Interviewer: How does a binder grip a site where a few hydrophobic side chains lie among lysines, arginines and exposed loop backbone? That is the problem posed by YehS, an uncharacterized Escherichia coli protein.

The target sequence is: MLSNDILRSVRYILKANNNDLVRILALGNVEATAEQIAVWLRKEDEEGFQRCPDIVLSSFLNGLIYEKRGKDESAPALEPERRINNNIVLKKLRIAFSLKTDDILAILTEQQFRVSMPEITAMMRAPDHKNFRECGDQFLRYFLRGLAARQHVKKG

The starting minibinder, 72 residues long, is: MKNNLMYYFAQGNFKELLKVLAEVLAGQGVKLEFDDEDQEFAFLEAVFDKVIENGGDPSPEEIKEIYEKVKQ

In silico complex, binder last:
Amino acid sequence: MLSNDILRSVRYILKANNNDLVRILALGNVEATAEQIAVWLRKEDEEGFQRCPDIVLSSFLNGLIYEKRGKDESAPALEPERRINNNIVLKKLRIAFSLKTDDILAILTEQQFRVSMPEITAMMRAPDHKNFRECGDQFLRYFLRGLAARQHVKKG
Amino acid sequence: MKNNLMYYFAQGNFKELLKVLAEVLAGQGVKLEFDDEDQEFAFLEAVFDKVIENGGDPSPEEIKEIYEKVKQ
């Protein structure tokens, strides 16, 4: 998925405004204006669309981990990935939202997306492992949608 | 509560993570050894799940219990 699409989905999950996203991105050591955030939130077919760089999305997700978990100065600093893929996105989001592997399965099941526990577990392995499984675009779309549904329902 | 293990998981630095966990287990009188990469991964995922459950790092005793269960 495009990093722009992922950023928009996470904004929806968080019910965040542009200033919230600027703050979270700053926690990930990237400074951007609310105007630049608005550009990265545009859909690919909108005028003035600019691709969100992978390192920006990676830094934003690290910032989200810091916001959700707190920043411990004694812990190693999170380094942003220069290249991001759906597996990295899934791994960072499960940390930010405190999801065990069976929570991920439940989210996909609630969205009527068929997947097995071994498939999800394989997505968590190192990329050079023989049993590594790519996180597909449809999997991530349904995961993001299901995560949003859970986060919004738990308020009431 | 500190979440030091969570940052190693987030960074994907499993070599350093295993070094930290090996030191914890050594303090519990246990040498960290795996039969294969599947057992190692099962241990790491169980530790991850425990961090989520606790809302922070597991105790050295909890890490030992996880290791012993994985070795069964």

Designer: It has to cover the nonpolar patches while leaving polar groups with partners. Every structure and outcome here is computed, with none confirmed by experiment. Each variant is built on, and compared with, the best binder so far, called the working design.

Interviewer: What comes of Asn4→Glu in helix 1 with Phe41→Asn in helix 3? Asn4 grazes target Asp72, Ser74 and Ala75, while Phe41 rests against target Thr121, Met124 and Arg125.

Designer: The pair is predicted to be neutral and is not kept. Asn41 retains target Arg125 and hydrogen-bonds to His129, perhaps offsetting the lost packing.

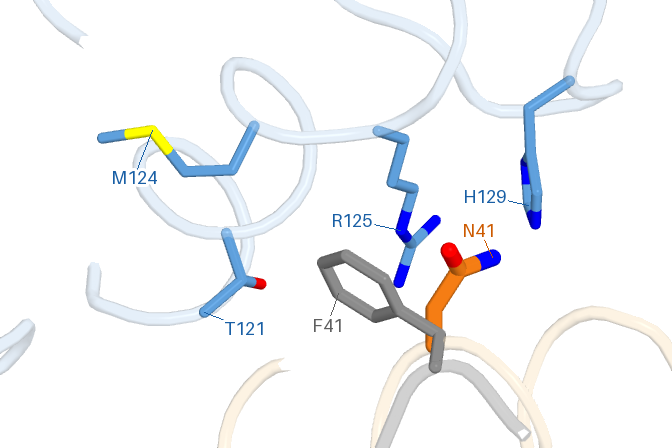
Phe41→Asn, with the old side chain gray, the new one orange, and target Thr121, Met124, Arg125 and His129 blue. These views use one predicted model apiece and draw its polar contacts as dashes; the text follows the consensus of the predictions, so the two can differ.

Interviewer: And replacing that same ring through Phe41→Gln alone?

Designer: It ranks about the same, so the starting design stays. Gln41 lies against target Arg125 only, which suggests that the ring's other contacts are dispensable.

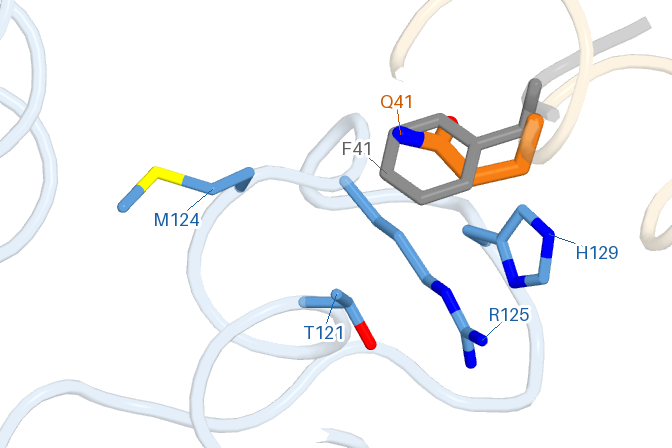
Phe41→Gln beside target Thr121, Met124, Arg125 and His129.

Interviewer: Gln11, in helix 1, touches target Leu78 and Glu79 and bonds to the latter's backbone. What about Gln11→Glu, together with Gly29→Asp in a loop lacking steady target contact?

Designer: Computed binding goes down. Glu11 keeps the hydrogen bond but loses the packing. An acid may be unwelcome beside target Glu79, though either edit could be responsible.

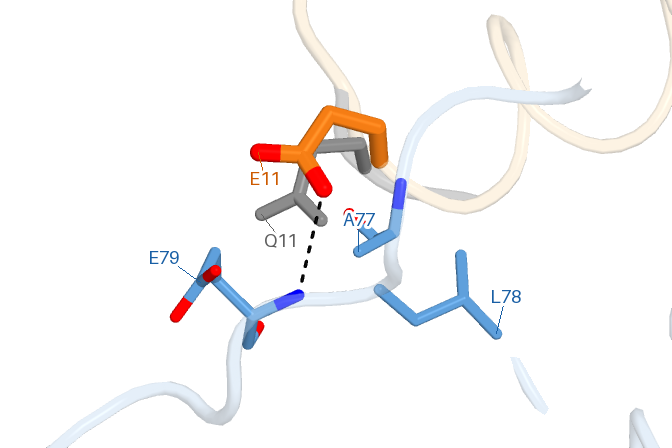
Gln11→Glu beside target Ala77, Leu78 and Glu79.

Interviewer: Suppose Gln11→Trp comes with Glu45→Met. In helix 3, Glu45 forms a salt bridge with target Arg94 and a hydrogen bond with Thr101.

Designer: That variant ranks worse. Trp11 covers target Pro76 and Leu78, and Met45 meets target Thr101 and Met124. Both positions lose their polar bonds, for which nonpolar contact seems a poor substitute.

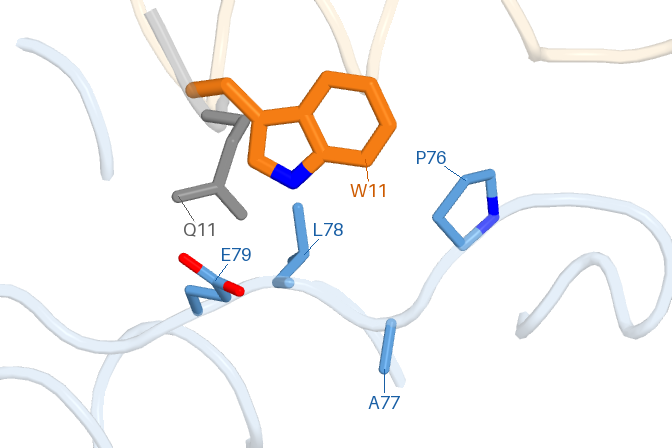
Gln11→Trp along the target loop from Pro76 to Glu79.

Interviewer: How about Tyr8→Met with Phe48→Asp? Tyr8, in helix 1, leans on target Pro76, and Phe48, in helix 3, on target Arg94 and Ile95.

Designer: Predicted affinity is far lower. The binder cannot be placed reliably, so its new contacts are unknown. Putting a carboxylate against a hydrophobic patch is a plausible cause, but that edit is not isolated.

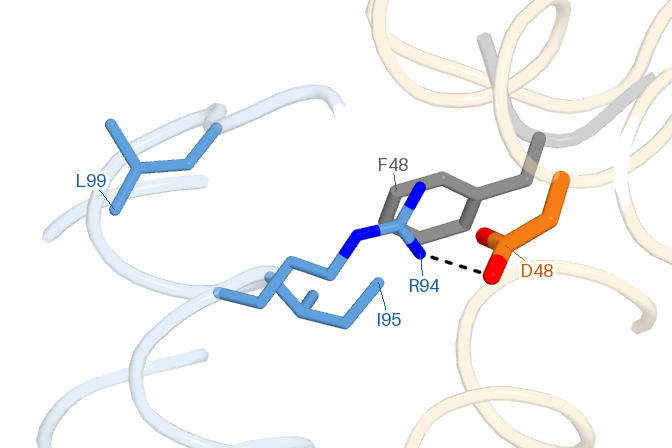
Phe48→Asp with target Arg94, Ile95 and Leu99.

Interviewer: What if Asn4→Glu, at the edge of the target's Asp72 loop, accompanies Phe14→His? Phe14, in helix 2, has no consistent target partner.

Designer: This is predicted to be beneficial, and both edits enter the working design. Glu4 only skims the target, and His14 has no steady contact. Binder Met6 gains target Ile65, while binder Tyr8 leaves target Pro76. These shifts do not clearly explain the gain.

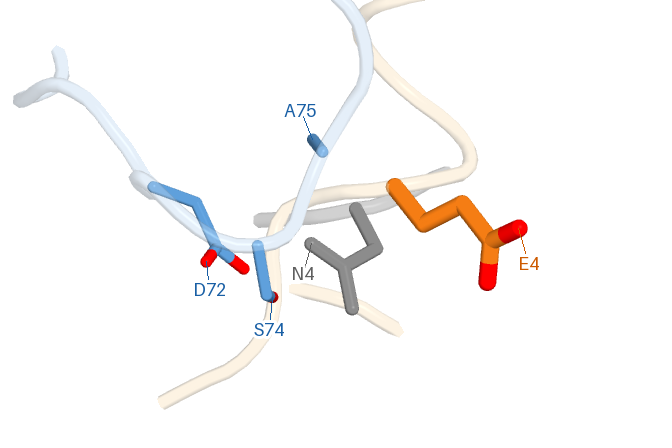
Asn4→Glu near target Asp72, Ser74 and Ala75.

Interviewer: Here Tyr7, in helix 1, sits against target Leu78, and Asp38, in helix 3, salt-bridges target Arg125. What do Tyr7→Phe and Asp38→Gln do?

Designer: They are predicted to weaken binding greatly. Phe7 lies along target Ala75 through Leu78, and Gln38 hydrogen-bonds to target Arg125 and Asn131. Losing the hydroxyl or the charge may be costly, even though binder Glu37 takes over the bridge to target Arg125.

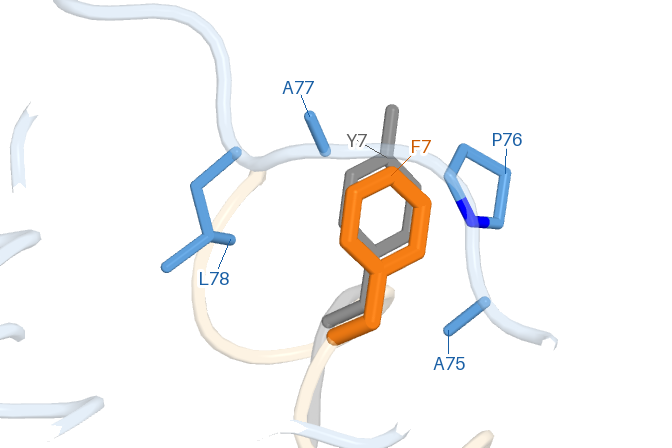
Tyr7→Phe beside target Ala75, Pro76, Ala77 and Leu78.

Interviewer: Take Gln11→Ser with Phe48→Glu, changing the residues that hold target Leu78 and Glu79, and Arg94 and Ile95, respectively.

Designer: Computed binding goes down sharply. Ser11 merely brushes target Glu81. Glu48 forms a salt bridge with target Arg94 but gives up Ile95. The new charge pair apparently cannot repay the losses at the two positions.

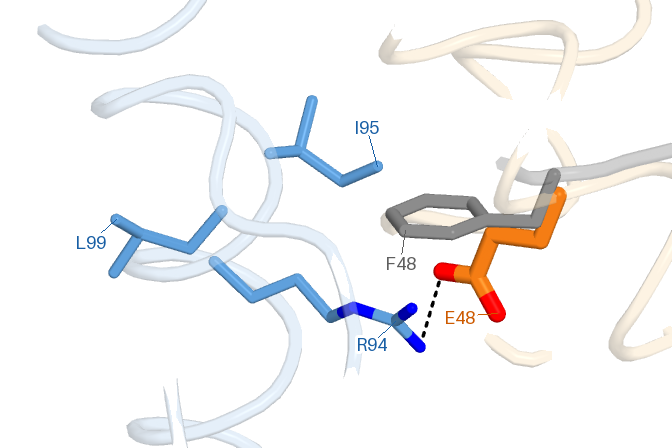
Phe48→Glu with target Arg94, Ile95 and Leu99.

Interviewer: Met6, in helix 1, presses on target Ile65 and Ile95. What follows from Met6→Ala?

Designer: Predicted affinity is much higher, and Ala6 joins the working design. It scarcely reaches target Arg69 and Ile95, but binder Asn3 now hydrogen-bonds to target Arg69, and binder Glu4 settles on target Ala75 and Pro76. The smaller side chain probably lets this end of the binder seat more closely. A residue can make contacts and still be in the way.

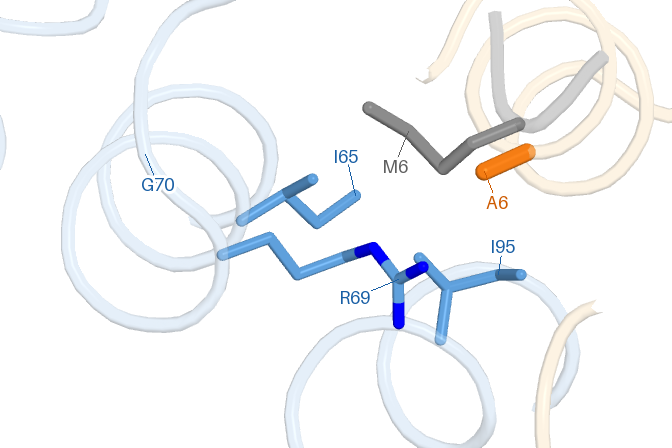
Met6→Ala among target Ile65, Arg69, Gly70 and Ile95.

Interviewer: Phe48 now contacts target Arg94, Ile95 and Leu99. How does Phe48→Trp fare?

Designer: It is predicted to be deleterious. Trp48 keeps the first two contacts and bonds to the target's Leu99 backbone, but binder Asn3 loses its bonds to target Arg69 and Asp72. The larger ring may shift the whole binder.

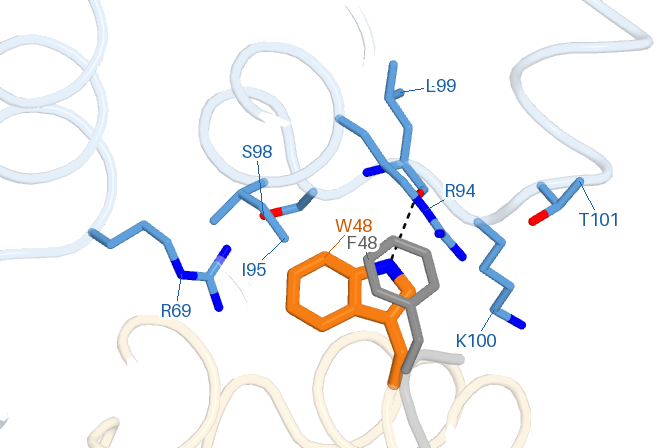
Phe48→Trp with target Arg94, Ile95, Leu99 and their neighbours.

Interviewer: And Phe9→Gln with Gln11→Arg, both in helix 1? Phe9 touches target Ile95, while Gln11 holds target Leu78 and the Glu79 backbone.

Designer: The variant ranks far worse. Gln9 hardly meets target Ile95. Arg11 salt-bridges target Glu79 and moves its packing to Pro76 and its backbone bond to Ala77. The original fit may matter more than matching charges.

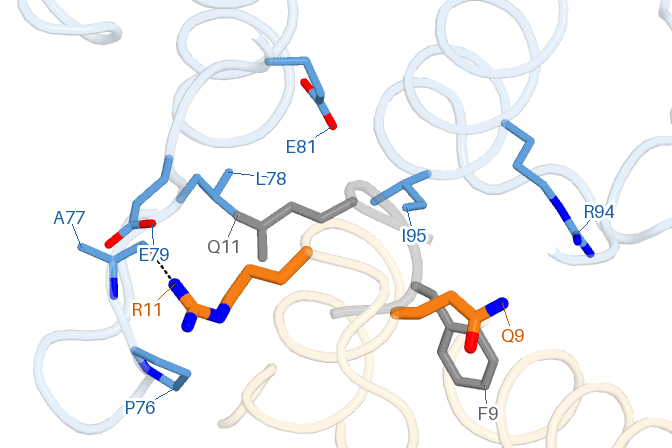
Gln11→Arg and Phe9→Gln with target Pro76, Ala77, Glu79 and Ile95.

Interviewer: By now Tyr7 nestles among target Ile65, Tyr66, Asp72, Ala75 and Leu78, bonding to the Gly70 and Asp72 backbone. What of Tyr7→Met with Gln11→Ile, along the same target loop?

Designer: Predicted affinity is lower. Met7 retains target Ile65, Tyr66 and Ala75, and Ile11 touches target Pro76. Neither side chain can donate a hydrogen bond, which likely leaves the loop less well held.

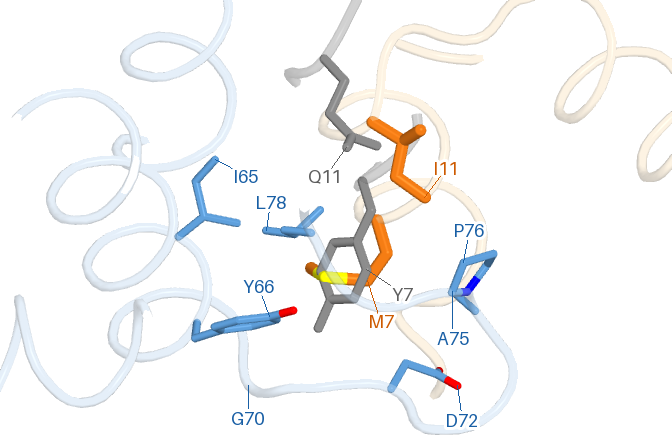
Tyr7→Met and Gln11→Ile with target Ile65, Tyr66, Gly70, Asp72, Pro76 and Leu78.

Interviewer: Consider Met1→Ser with Phe41→Asn. The terminal Met1 just brushes target Asp72, and Phe41 still covers target Thr121, Met124 and Arg125.

Designer: Computed binding goes up slightly, and both edits are carried forward. Ser1 hydrogen-bonds to target Asp72, as does the backbone of binder Lys2. Asn41 again touches target Arg125 and bonds to His129. Since Asn41 appears earlier in a neutral pair, the terminus may supply the gain, but neither edit is isolated.

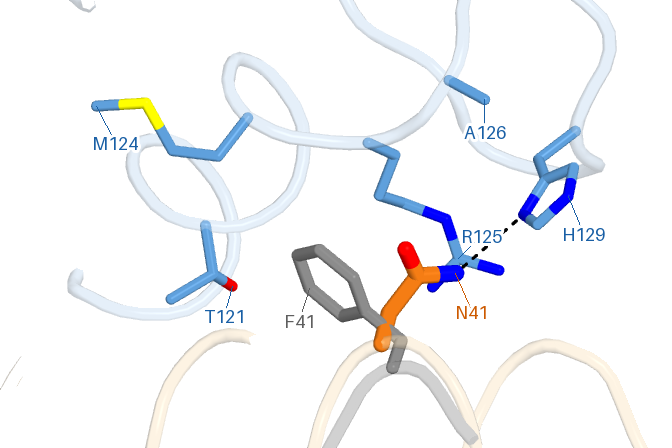
Phe41→Asn near target Thr121, Met124, Arg125, Ala126 and His129.

Interviewer: Asp49, in helix 3, lies against target Lys100 and hydrogen-bonds to both the side chain and backbone of Thr101. What does Asp49→Phe do?

Designer: It is predicted to be strongly deleterious. Phe49 touches both target residues but bonds to neither. The ring probably covers polar groups while depriving them of a partner.

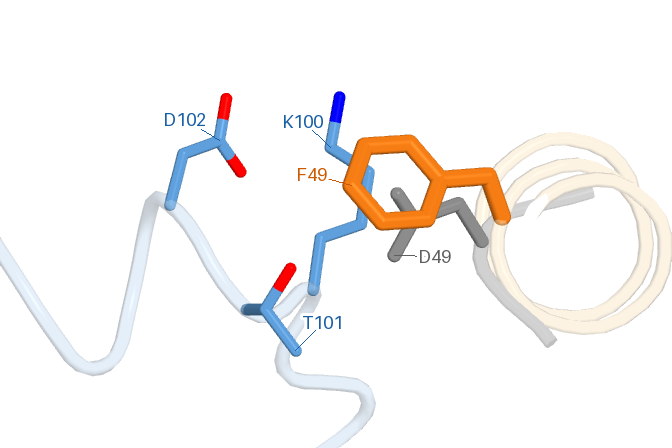
Asp49→Phe beside target Lys100, Thr101 and Asp102.

Interviewer: How about Asn41→Tyr with Glu53→Met, both in helix 3? Asn41 engages target Arg125 and His129, and Glu53 only grazes target Lys100.

Designer: Together they are predicted to weaken binding. Tyr41 keeps both partners and adds a bond to the target's Ala126 backbone, while Met53 rests on target Lys100. However, binder His14 loses contacts it has acquired with target Met124 and Arg125, so the tyrosine may be crowding it.

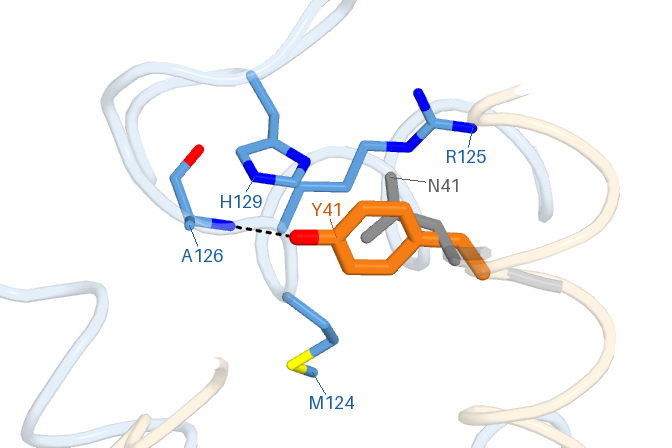
Asn41→Tyr with target Met124, Arg125, Ala126 and His129.

Interviewer: What happens with Glu37→Gln and Gly56→Glu? Glu37, in helix 3, touches target His129 and bonds to the Lys130 backbone. Gly56, in a loop, scarcely reaches target Arg69.

Designer: Computed binding is essentially unchanged, and the working design stays. Gln37 preserves both contacts, which seem not to need a charge, and Glu56 remains peripheral.

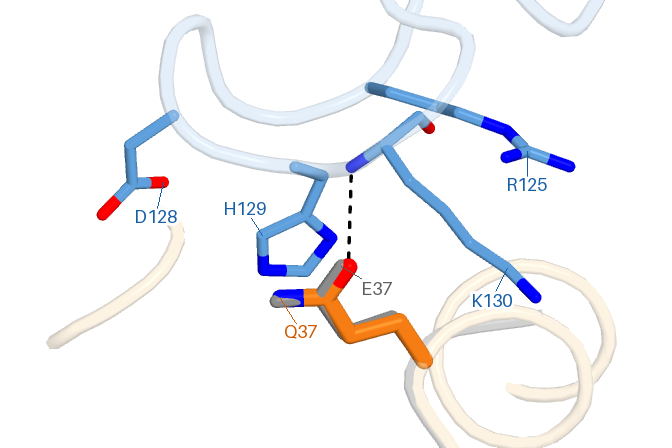
Glu37→Gln near target Arg125, Asp128, His129 and Lys130.

Interviewer: Asn3, just ahead of helix 1, bonds to target Arg69 and, through its own backbone, to Asp72. What about Asn3→Ile?

Designer: That ranks much worse. Ile3 finds no stable contact, and binder Ser1 and Lys2 also lose their bonds to target Asp72. The asparagine appears to anchor the whole terminus.

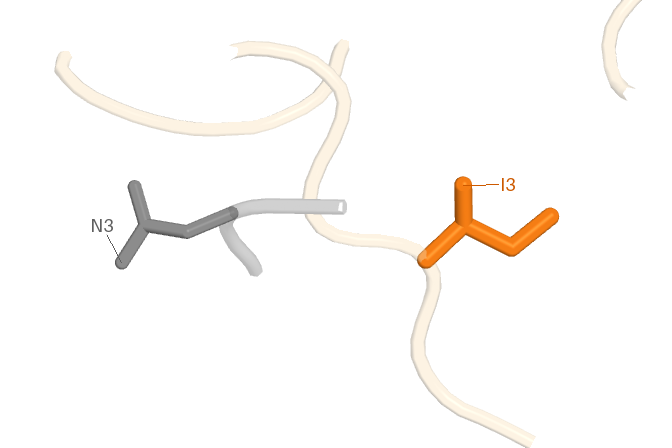
Asn3→Ile, with the old binder laid onto the new pose and no target residue near enough to draw.

Interviewer: And Asn41→Gln with Phe48→Ala? Asn41 meets target Arg125 and His129, and Phe48 now covers target Arg94, Ile95 and Lys100.

Designer: Predicted affinity is slightly lower. Gln41 keeps target Arg125 without the His129 bond, Ala48 only skims target Arg94, and binder Glu45 loses its salt bridge. Removing the ring may be easier to tolerate than substituting an acid, although the accompanying edits differ.

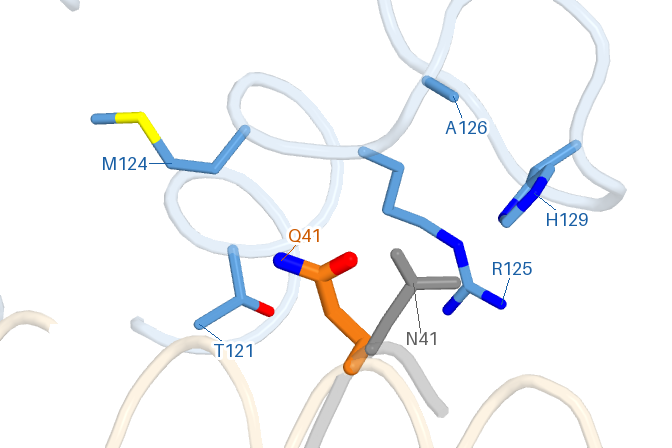
Asn41→Gln beside target Thr121, Met124, Arg125, Ala126 and His129.

Interviewer: Which design ranks best overall?

Designer: The one carrying Met1→Ser, Asn4→Glu, Met6→Ala, Phe14→His and Phe41→Asn. It ranks far better than the start, and its interface is confidently predicted.

Its sequence is: SKNELAYYFAQGNHKELLKVLAEVLAGQGVKLEFDDEDQENAFLEAVFDKVIENGGDPSPEEIKEIYEKVKQ

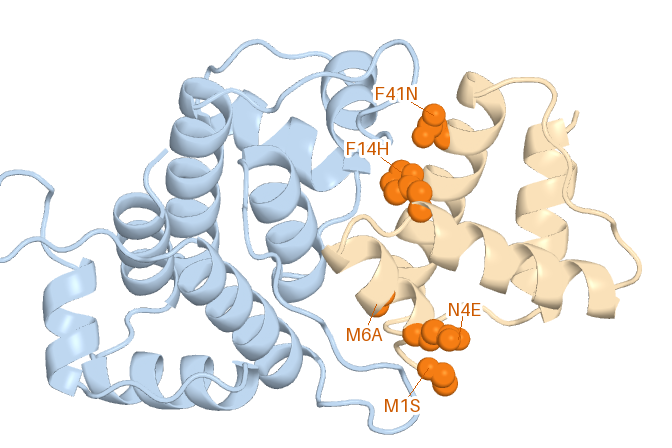
The whole final complex, with the target pale blue, the binder pale orange, and side chains that differ from the start as orange spheres.

Interviewer: So what does this target want from a binder?

Designer: The predictions favor hydrogen bonds along the target stretch from Arg69 to Glu79, supplied by binder Asn3, Tyr7 and Gln11, perhaps helped by Ser1. They also favor a small residue at binder position 6, which seems to let that network close.

On helix 3, they favor Phe48 and Ile52 over target Ile95, surrounded by acids with specific partners: binder Asp49 with target Thr101, binder Glu45 with target Arg94, and binder Asp38 with target Arg125. Binder positions 37 and 41 accept neutral amides.

Single edits argue against methionine at 6, isoleucine at 3, tryptophan at 48 and phenylalanine at 49. Paired edits warn, less directly, against acids at 48 and against replacing Tyr7 or Gln11. Above all, the predictions disfavor trading a well-placed hydrogen bond for more hydrophobic bulk.